# Editing a nanobody against a Streptomyces I36 peptidase inhibitor

The target is a Streptomyces protein of peptidase inhibitor family I36, or possibly one domain of it.

Target sequence: MRKSLFATAVAAAATAAVLLPTGPAASSPARPSATCAIDHFCLYENANGTGRRGSYMKGTDDVKRQGLRAARSAWNRTNQYWCVWSQDEYRGTKVIVQPNEGLKNLGGAYRSALPASSIRC

Starting nanobody, numbered sequentially along the chain: QVQLVETGGGLVQTGGSLRLSCKASGRGFSIVSMGWFRQAPGKERDFVAKIFWRFGVTTYADSVKGRFTISRDNASNMVYLLMNNLKPEDTAVYYCAAKVILPGSRNPDDPKDYWGQGTQVTVSS

In silico complex, binder last:
């Protein structure tokens, strides 16, 4: 008489811990380049593409949603103009970032952004 | 100084539609954005939809995308929420909200939030 083998697969769900997405670590000046995915608009907390990064396709009404206190540099890897404002909700002083412009310092602290497909810059 | 008055709530069956309206009234204020939030009994108030006044940009909660449409009438300071394909989980009190700059404000960084009294939406099975 054959006994059934109960494979109690205790699936130890030792699935690799899903690391919470951490923003790009700010590093000293040796970092060779900022990261920004193609067809994305990226904002960085610090100048020269350093510090925490927000990455957008449709814009943001507040960079704090990605943990930035403010954005000080940008990389527009899209084929459209982007408007960037000094306050949340598209208010305050505006800077325009041209399509496929390389990494750019914004000349101040900025908090919201929209692509030209959403508004007329 | 700014009053928000909601209308259009009621009872509707699953799959049905309602249109909510909200009027912002007062003197000399400028609207930054208007939107809708909802609160089911025993739950926190949840975001539904918002429209940014200057450019007409809209945002929606994921749970309502494709079913709800926010729109506005600039001239009348009205915002609307067209709710289609309603589900029982859409049952809540719906609140109109506005972020405005009051007359005489010297600080455009200090917009004020206003809320309506709410209108009940009930979606029956």
């Amino acid at each position: 008489m054959r006994k059934s083998l109960f494979a109690t697969a205790v699936a130890a769900a030792a699935t690799a811990a899903v690391l919470l997405p951490t923003g790009p670590a700010a590093s000293s000046p040796a970092r060779p380049s900022a990261t920004c995915a193609i067809d994305h608009f990226c904002l960085y907390e610090n100048a020269n593409g350093t510090g925490r990064r927000g990455s957008y396709m449709k814009g943001t009404d507040d960079v704090k949603r990605q943990g930035l206190r403010a954005a000080r540099s940008a990389w527009n890897r899209t084929n459209q103009y982007w408007c960037v404002w000094s306050q949340d909700e598209y208010r305050g002083t505006k800077v325009i970032v041209q399509p496929n412009e390389g990494l750019k310092n914004l000349g101040g602290a900025y908090r919201s952004a929209l692509p030209a497909s959403s508004i007329r810059c | 100084q700014v009053q928000l008055v909601e209308t259009g709530g009621g009872l509707v069956q699953t799959g049905g539609s309602l249109r909510l309206s909200c009027k912002a009234s007062g003197r000399g204020f400028s609207i930054v954005s208007m939107g809708w939030f909802r609160q089911a009994p025993g739950k926190e108030r949840d975001f539904v939809a918002k429209i940014f006044w200057r450019f007409g940009v809209t945002t929606y909660a994921d749970s309502v995308k494709g079913r709800f449409t926010i729109s506005r009438d600039n001239a009348s300071n009205m915002v609307y929420l067209l709710m289609n394909n309603l589900k029982p989980e859409d049952t809540a009190v719906y609140y109109c909200a506005a972020k405005v700059i009051l007359p005489g404000s010297r600080n455009p960084d200090d917009p004020k939030d206003y809320w309506g009294q709410g209108t009940q939406v009930t979606v029956s099975s």

All structures and binding outcomes here are computed predictions, not measurements.

## Step 1

Q: How does the starting binder respond to S to P at position 33 in CDR1, together with K to N at position 99 in CDR3?

A: It ranks lower, so the start remains the incumbent, the best design so far. Neither version docks convincingly, which leaves no contacts to explain the drop, and the two edits' effects cannot be separated.

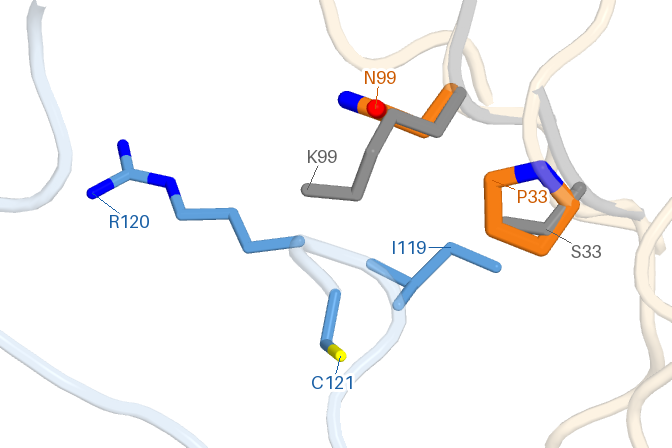
The edits at binder positions 33 (S to P) and 99 (K to N), with old side chains gray, new ones orange and target I119, R120 and C121 blue. Throughout, dashed lines are the polar contacts of just the one model drawn; the text follows the consensus of the predictions, so the two can differ.

## Step 2

Q: What does F to L at position 52, in CDR2, do?

A: The edit is computed to be unfavorable and is dropped. The binder's placement stays uncertain, so contacts offer no explanation.

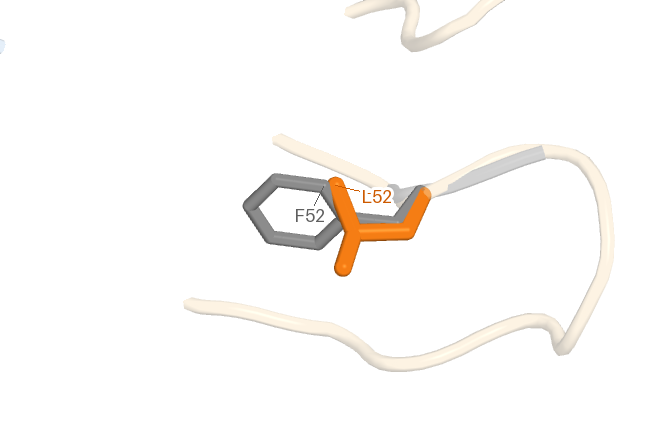
F to L at binder position 52, with no target residue near enough to draw.

## Step 3

Q: What about F to V at position 52?

A: This design ranks far higher and becomes the incumbent. A defined pose emerges, with V52 resting against target loop residues E89 and Y90. The shorter side chain may let that loop approach more closely than F or L allows.

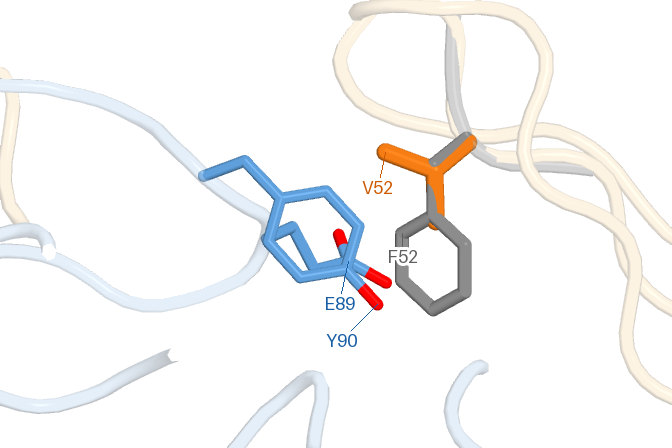
F to V at binder position 52, beside target E89 and Y90.

## Step 4

Q: How does S to T at position 33 fare?

A: It is predicted to be highly damaging and is discarded. Binder S33 hydrogen-bonds to target E89, whereas the T33 variant has no reliable pose. T keeps the hydroxyl, so its extra methyl group may be too much for the space.

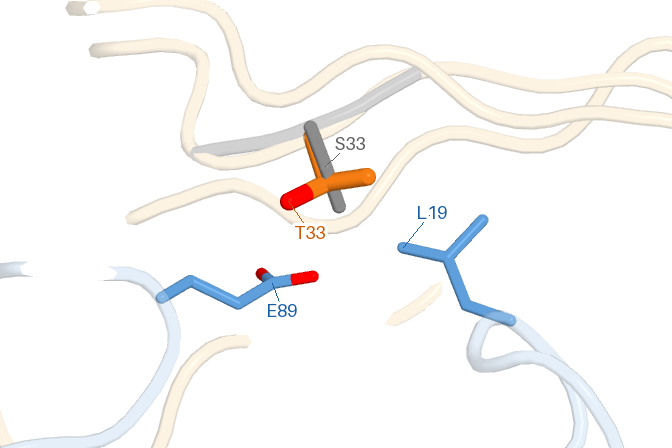
S to T at binder position 33, with target L19 and E89.

## Step 5

Q: What follows from R to Y at position 54, in CDR2?

A: The binder is much less likely to bind, by the model, and R54 stays. R54 donates a hydrogen bond to the backbone of target Y90; with Y54, the docking becomes uncertain. A rigid ring probably cannot reach that backbone as a flexible chain does.

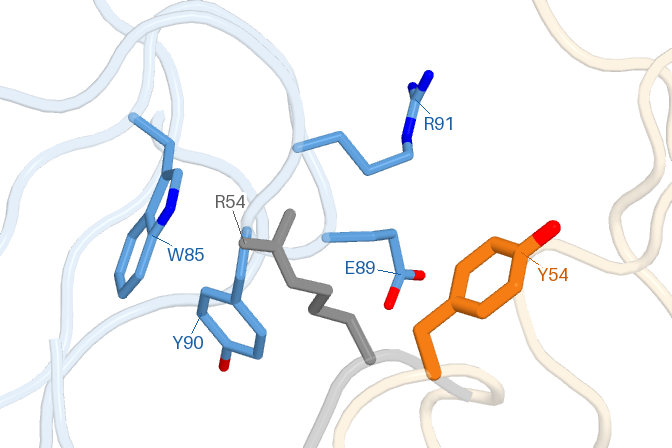
R to Y at binder position 54, with target W85, E89, Y90 and R91.

## Step 6

Q: What is the effect of D to Y at position 113, in CDR3?

A: The edit is predicted to be advantageous and joins the incumbent. The contacts do not explain why: neither residue touches the target consistently, and binder D109 loses its hydrogen bond to target Q87.

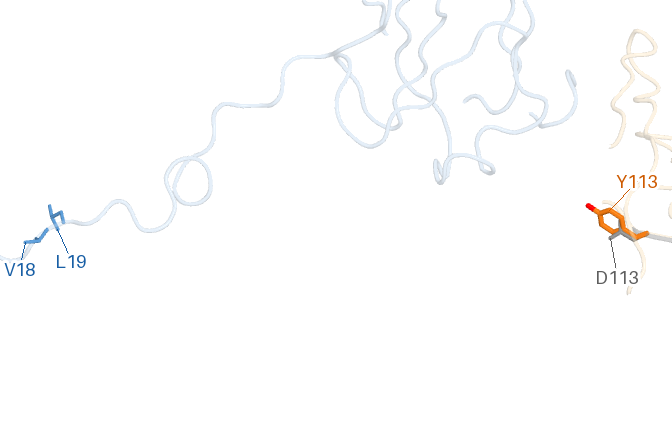
D to Y at binder position 113, with target V18 and L19.

## Step 7

Q: How does K to M at position 99 compare with the incumbent?

A: It is predicted to destabilize the complex severely and is rejected. K99 forms salt bridges with target D88 and E89, while uncharged M99 merely lies against E89. The pose shifts, separating binder S33 and V52 from target E89 and undoing the packing of binder R54 on target Y90. The positive charge probably anchors the surrounding interface.

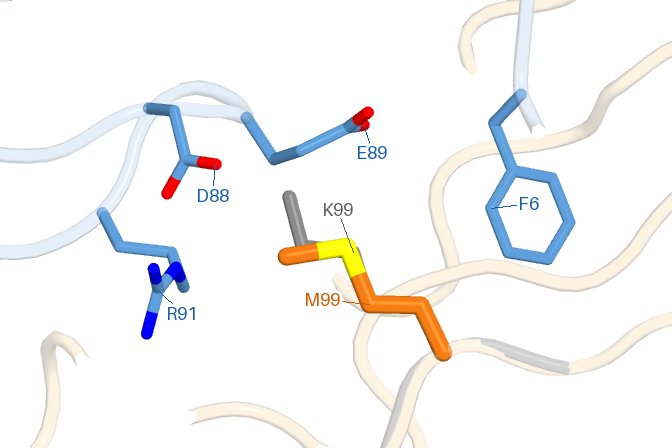
K to M at binder position 99, with target F6, D88, E89 and R91.

## Step 8

Q: What happens with F to S at position 55, in CDR2?

A: The variant ranks far lower and is set aside. Binder F55 nestles against target W85, Y90 and I119, and with S55 the model finds no dependable pose. A small polar side chain presumably leaves this hydrophobic patch uncovered.

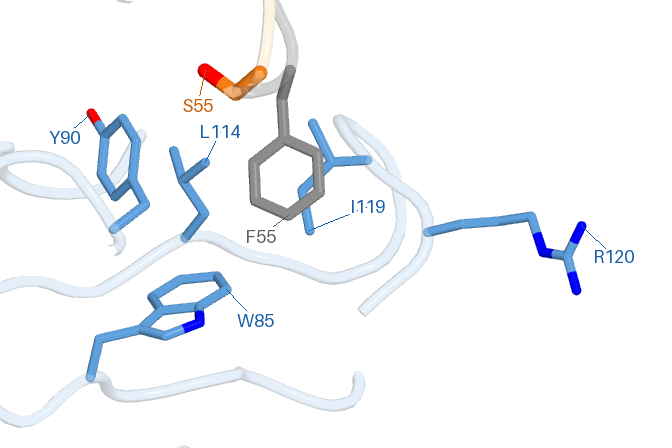
F to S at binder position 55, with target W85, Y90, L114, I119 and R120.

## Step 9

Q: How does R to K at position 54 turn out?

A: It is predicted to be tolerated, ranking about level, so the incumbent keeps R54. Like R, K lies along target Y90 and hydrogen-bonds to its backbone. Either long, flexible, positive side chain seems able to fill this role.

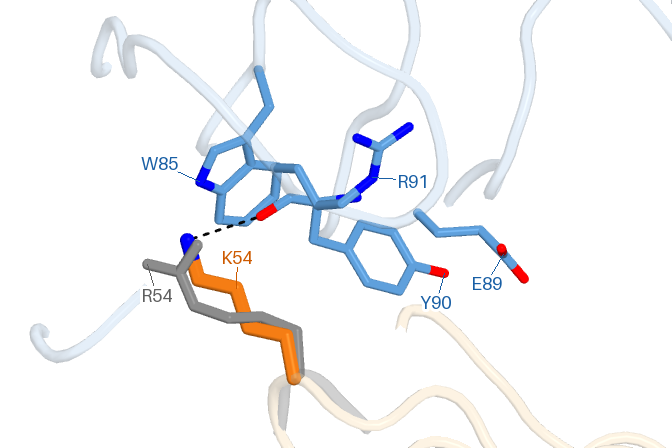
R to K at binder position 54, with target W85, E89, Y90 and R91.

## Step 10

Q: And R to F at position 54?

A: This edit is computed to be strongly unfavorable and is not kept. R54's packing and backbone hydrogen bond with target Y90 give way to an uncertain pose. F has no side-chain donor, but Y has one and also fares badly, so ring shape or lost charge may matter more.

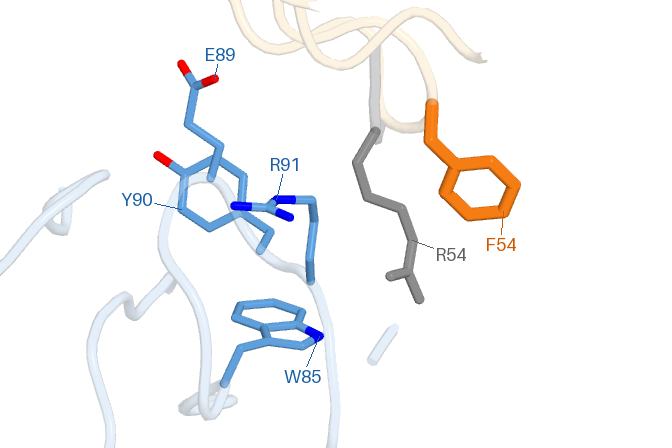
R to F at binder position 54, with target W85, E89, Y90 and R91.

## Step 11

Q: What comes of F to R at position 55?

A: By the model, the binder is far less likely to bind, so F55 remains. The ring's contacts with target W85, Y90 and I119 disappear along with any clear pose. R is large, but its charged tip probably suits this nonpolar surface poorly.

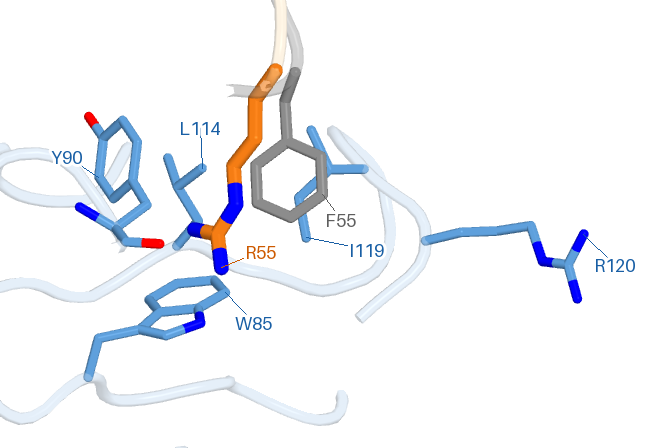
F to R at binder position 55, with target W85, Y90, L114, I119 and R120.

## Step 12

Q: Where does V to P at position 52 leave the design?

A: It ranks far below the incumbent and is dropped. V52 sits against target E89 and Y90, but the P52 variant cannot be placed reliably. Although similar in size, P constrains the backbone and lacks an amide hydrogen, which may distort CDR2.

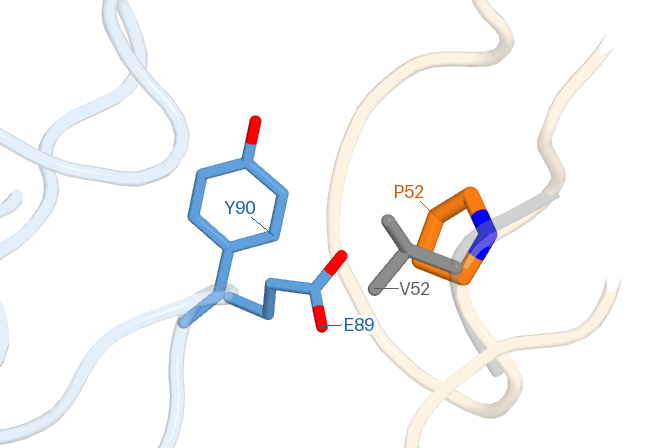
V to P at binder position 52, with target E89 and Y90.

## Step 13

Q: What does F to V at position 55 do?

A: It is predicted to be very damaging and is discarded. V55 still touches target I119 but no longer reaches W85 or Y90. The pose moves, and binder R54 stops packing against target Y90. Hydrophobicity alone seems insufficient without the breadth of a ring.

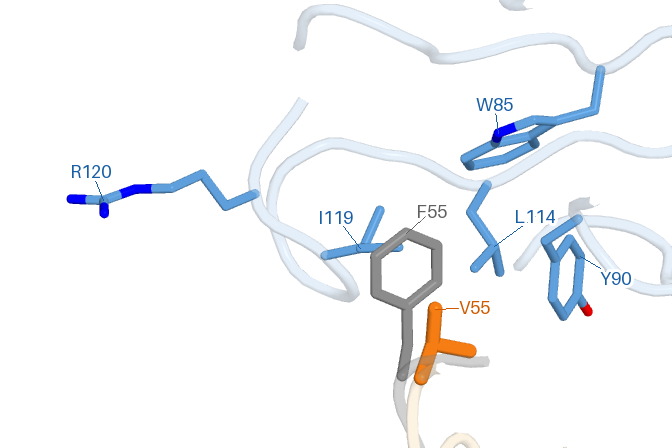
F to V at binder position 55, with target W85, Y90, L114, I119 and R120.

## Step 14

Q: What happens when V to N at position 52 is combined with K to R at position 99?

A: The pair is predicted to stabilize the complex, and both edits enter the incumbent. N52 keeps V52's contact with target Y90 but not with E89. R99 preserves the salt bridges to target D88 and E89, despite lying near the like charge of target R91.

Elsewhere, binder D109 regains its hydrogen bond to target Q87 and binder P111 meets target R91, while binder R54 loses its hold on target Y90. Closer engagement by CDR3 may outweigh that loss, but neither edit can be credited alone.

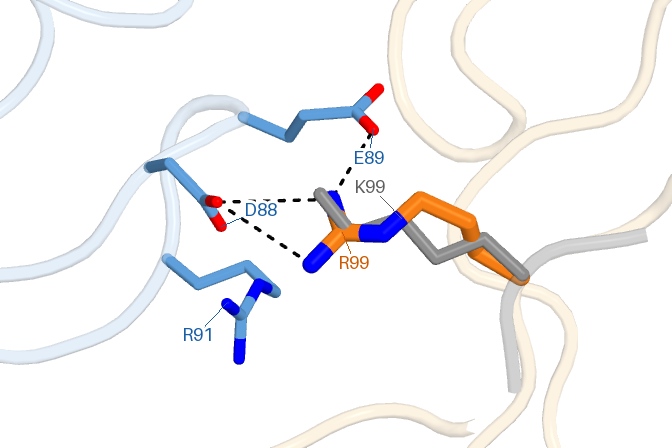
K to R at binder position 99, with target D88, E89 and R91.

## Step 15

Q: How does S to R at position 33 fare?

A: It ranks much lower, and S33 stays. R33 replaces the hydrogen bond to target E89 with a salt bridge and packing, but approaches positively charged target R65. Binder K50 and R99 lose their own salt bridges to E89, and binder D109 parts from target Q87.

Hydrogen bonds gained from binder N52 to E89 and binder R54 to the target Y90 backbone do not compensate. R33 appears to displace E89's existing partners.

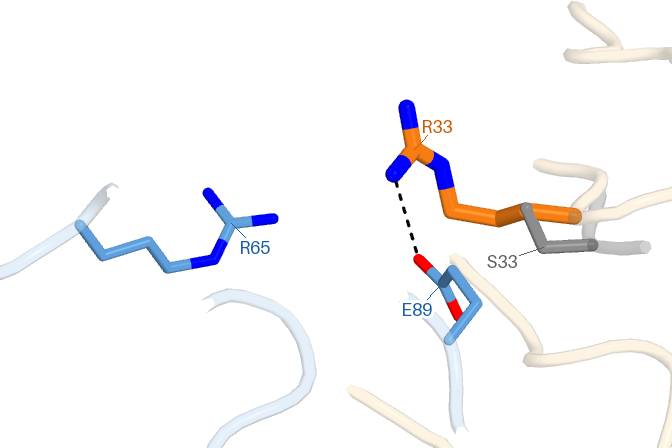
S to R at binder position 33, with target R65 and E89.

## Step 16

Q: What is the effect of S to I at position 105, in CDR3?

A: It is computed to be roughly neutral, and the incumbent stands. The pose shifts, but neither side chain makes lasting contact with the target, so the added hydrophobic surface probably has nothing to cover.

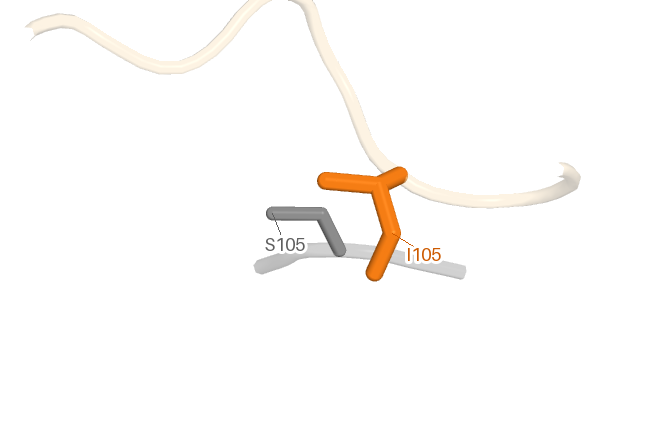
S to I at binder position 105, with no target residue near enough to draw.

## Step 17

Q: What about S to N at position 33?

A: The edit is computed to be unfavorable and is not adopted. N33 keeps the hydrogen bond to target E89 and adds packing against target F6 and E89, while binder N52 also bonds to E89. However, the pose shifts, binder R99 loses its salt bridge to E89, and binder P111 leaves target R91. Extra bulk here again seems to disturb more valuable contacts.

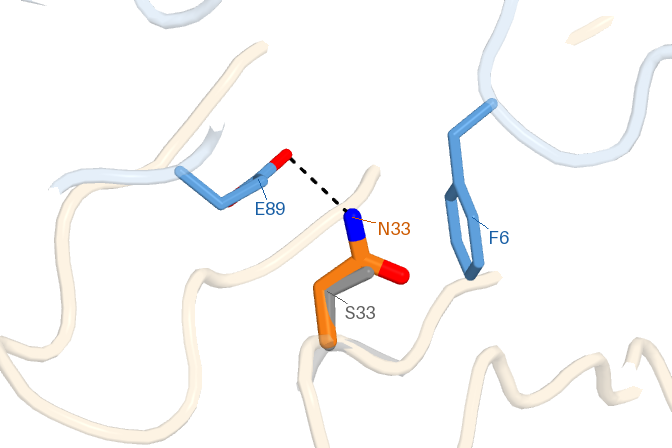
S to N at binder position 33, with target F6 and E89.

## Step 18

Q: How does F to Y at position 55 compare?

A: It is predicted to be tolerated, with no clear gain, so F55 is retained. Y55 covers the same target residues, W85, Y90 and I119. The ring appears to do the work, with the hydroxyl making little difference.

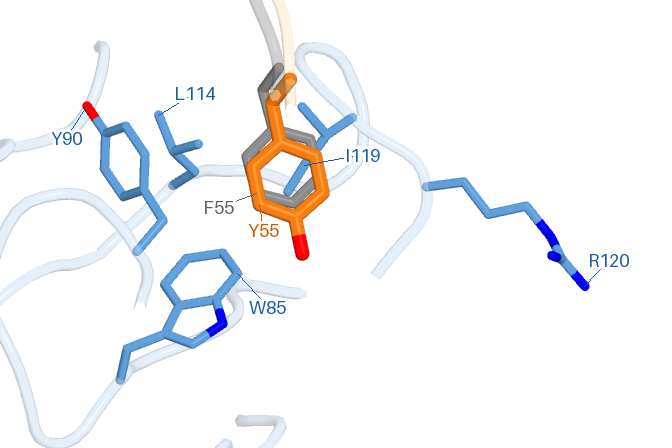
F to Y at binder position 55, with target W85, Y90, L114, I119 and R120.

## The resulting design

The best design comes from step 14 and differs from the start by F to N at position 52, K to R at position 99 and D to Y at position 113. It ranks far higher than the start, although its predicted interface is only moderately certain.

Final sequence: QVQLVETGGGLVQTGGSLRLSCKASGRGFSIVSMGWFRQAPGKERDFVAKINWRFGVTTYADSVKGRFTISRDNASNMVYLLMNNLKPEDTAVYYCAARVILPGSRNPDDPKYYWGQGTQVTVSS

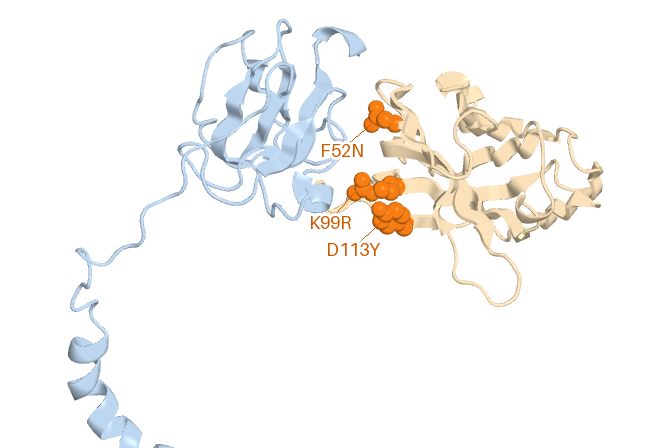
The whole final complex, with the target pale blue, the binder pale orange and side chains that differ from the start as orange spheres.

## What this target wants

The predictions favor a binder that grips the target loop from Q87 to R91. Its acidic D88 and E89 call for K or R at binder position 99, supported by binder K50, which pairs with target D61 and E89. At position 33, a small S hydrogen-bonds to E89 and outranks every replacement tried. Binder V32, P108 and P111 meet target R91, and binder D109 bonds to target Q87.

The neighboring hydrophobic patch of target W85, Y90 and I119 favors an aromatic F or Y at binder position 55, with binder V57 against target Y90 and L114. Position 52 does best with a compact residue: V, or N when paired with R99. Position 54 favors R or K over a ring, although its contact with target Y90 is absent from the final design. Y at position 113 is favored for reasons the contacts do not reveal.

The predictions argue against extra bulk at 33, F, L or P at 52, aromatics at 54, nonaromatic residues at 55 and removal of the charge at 99.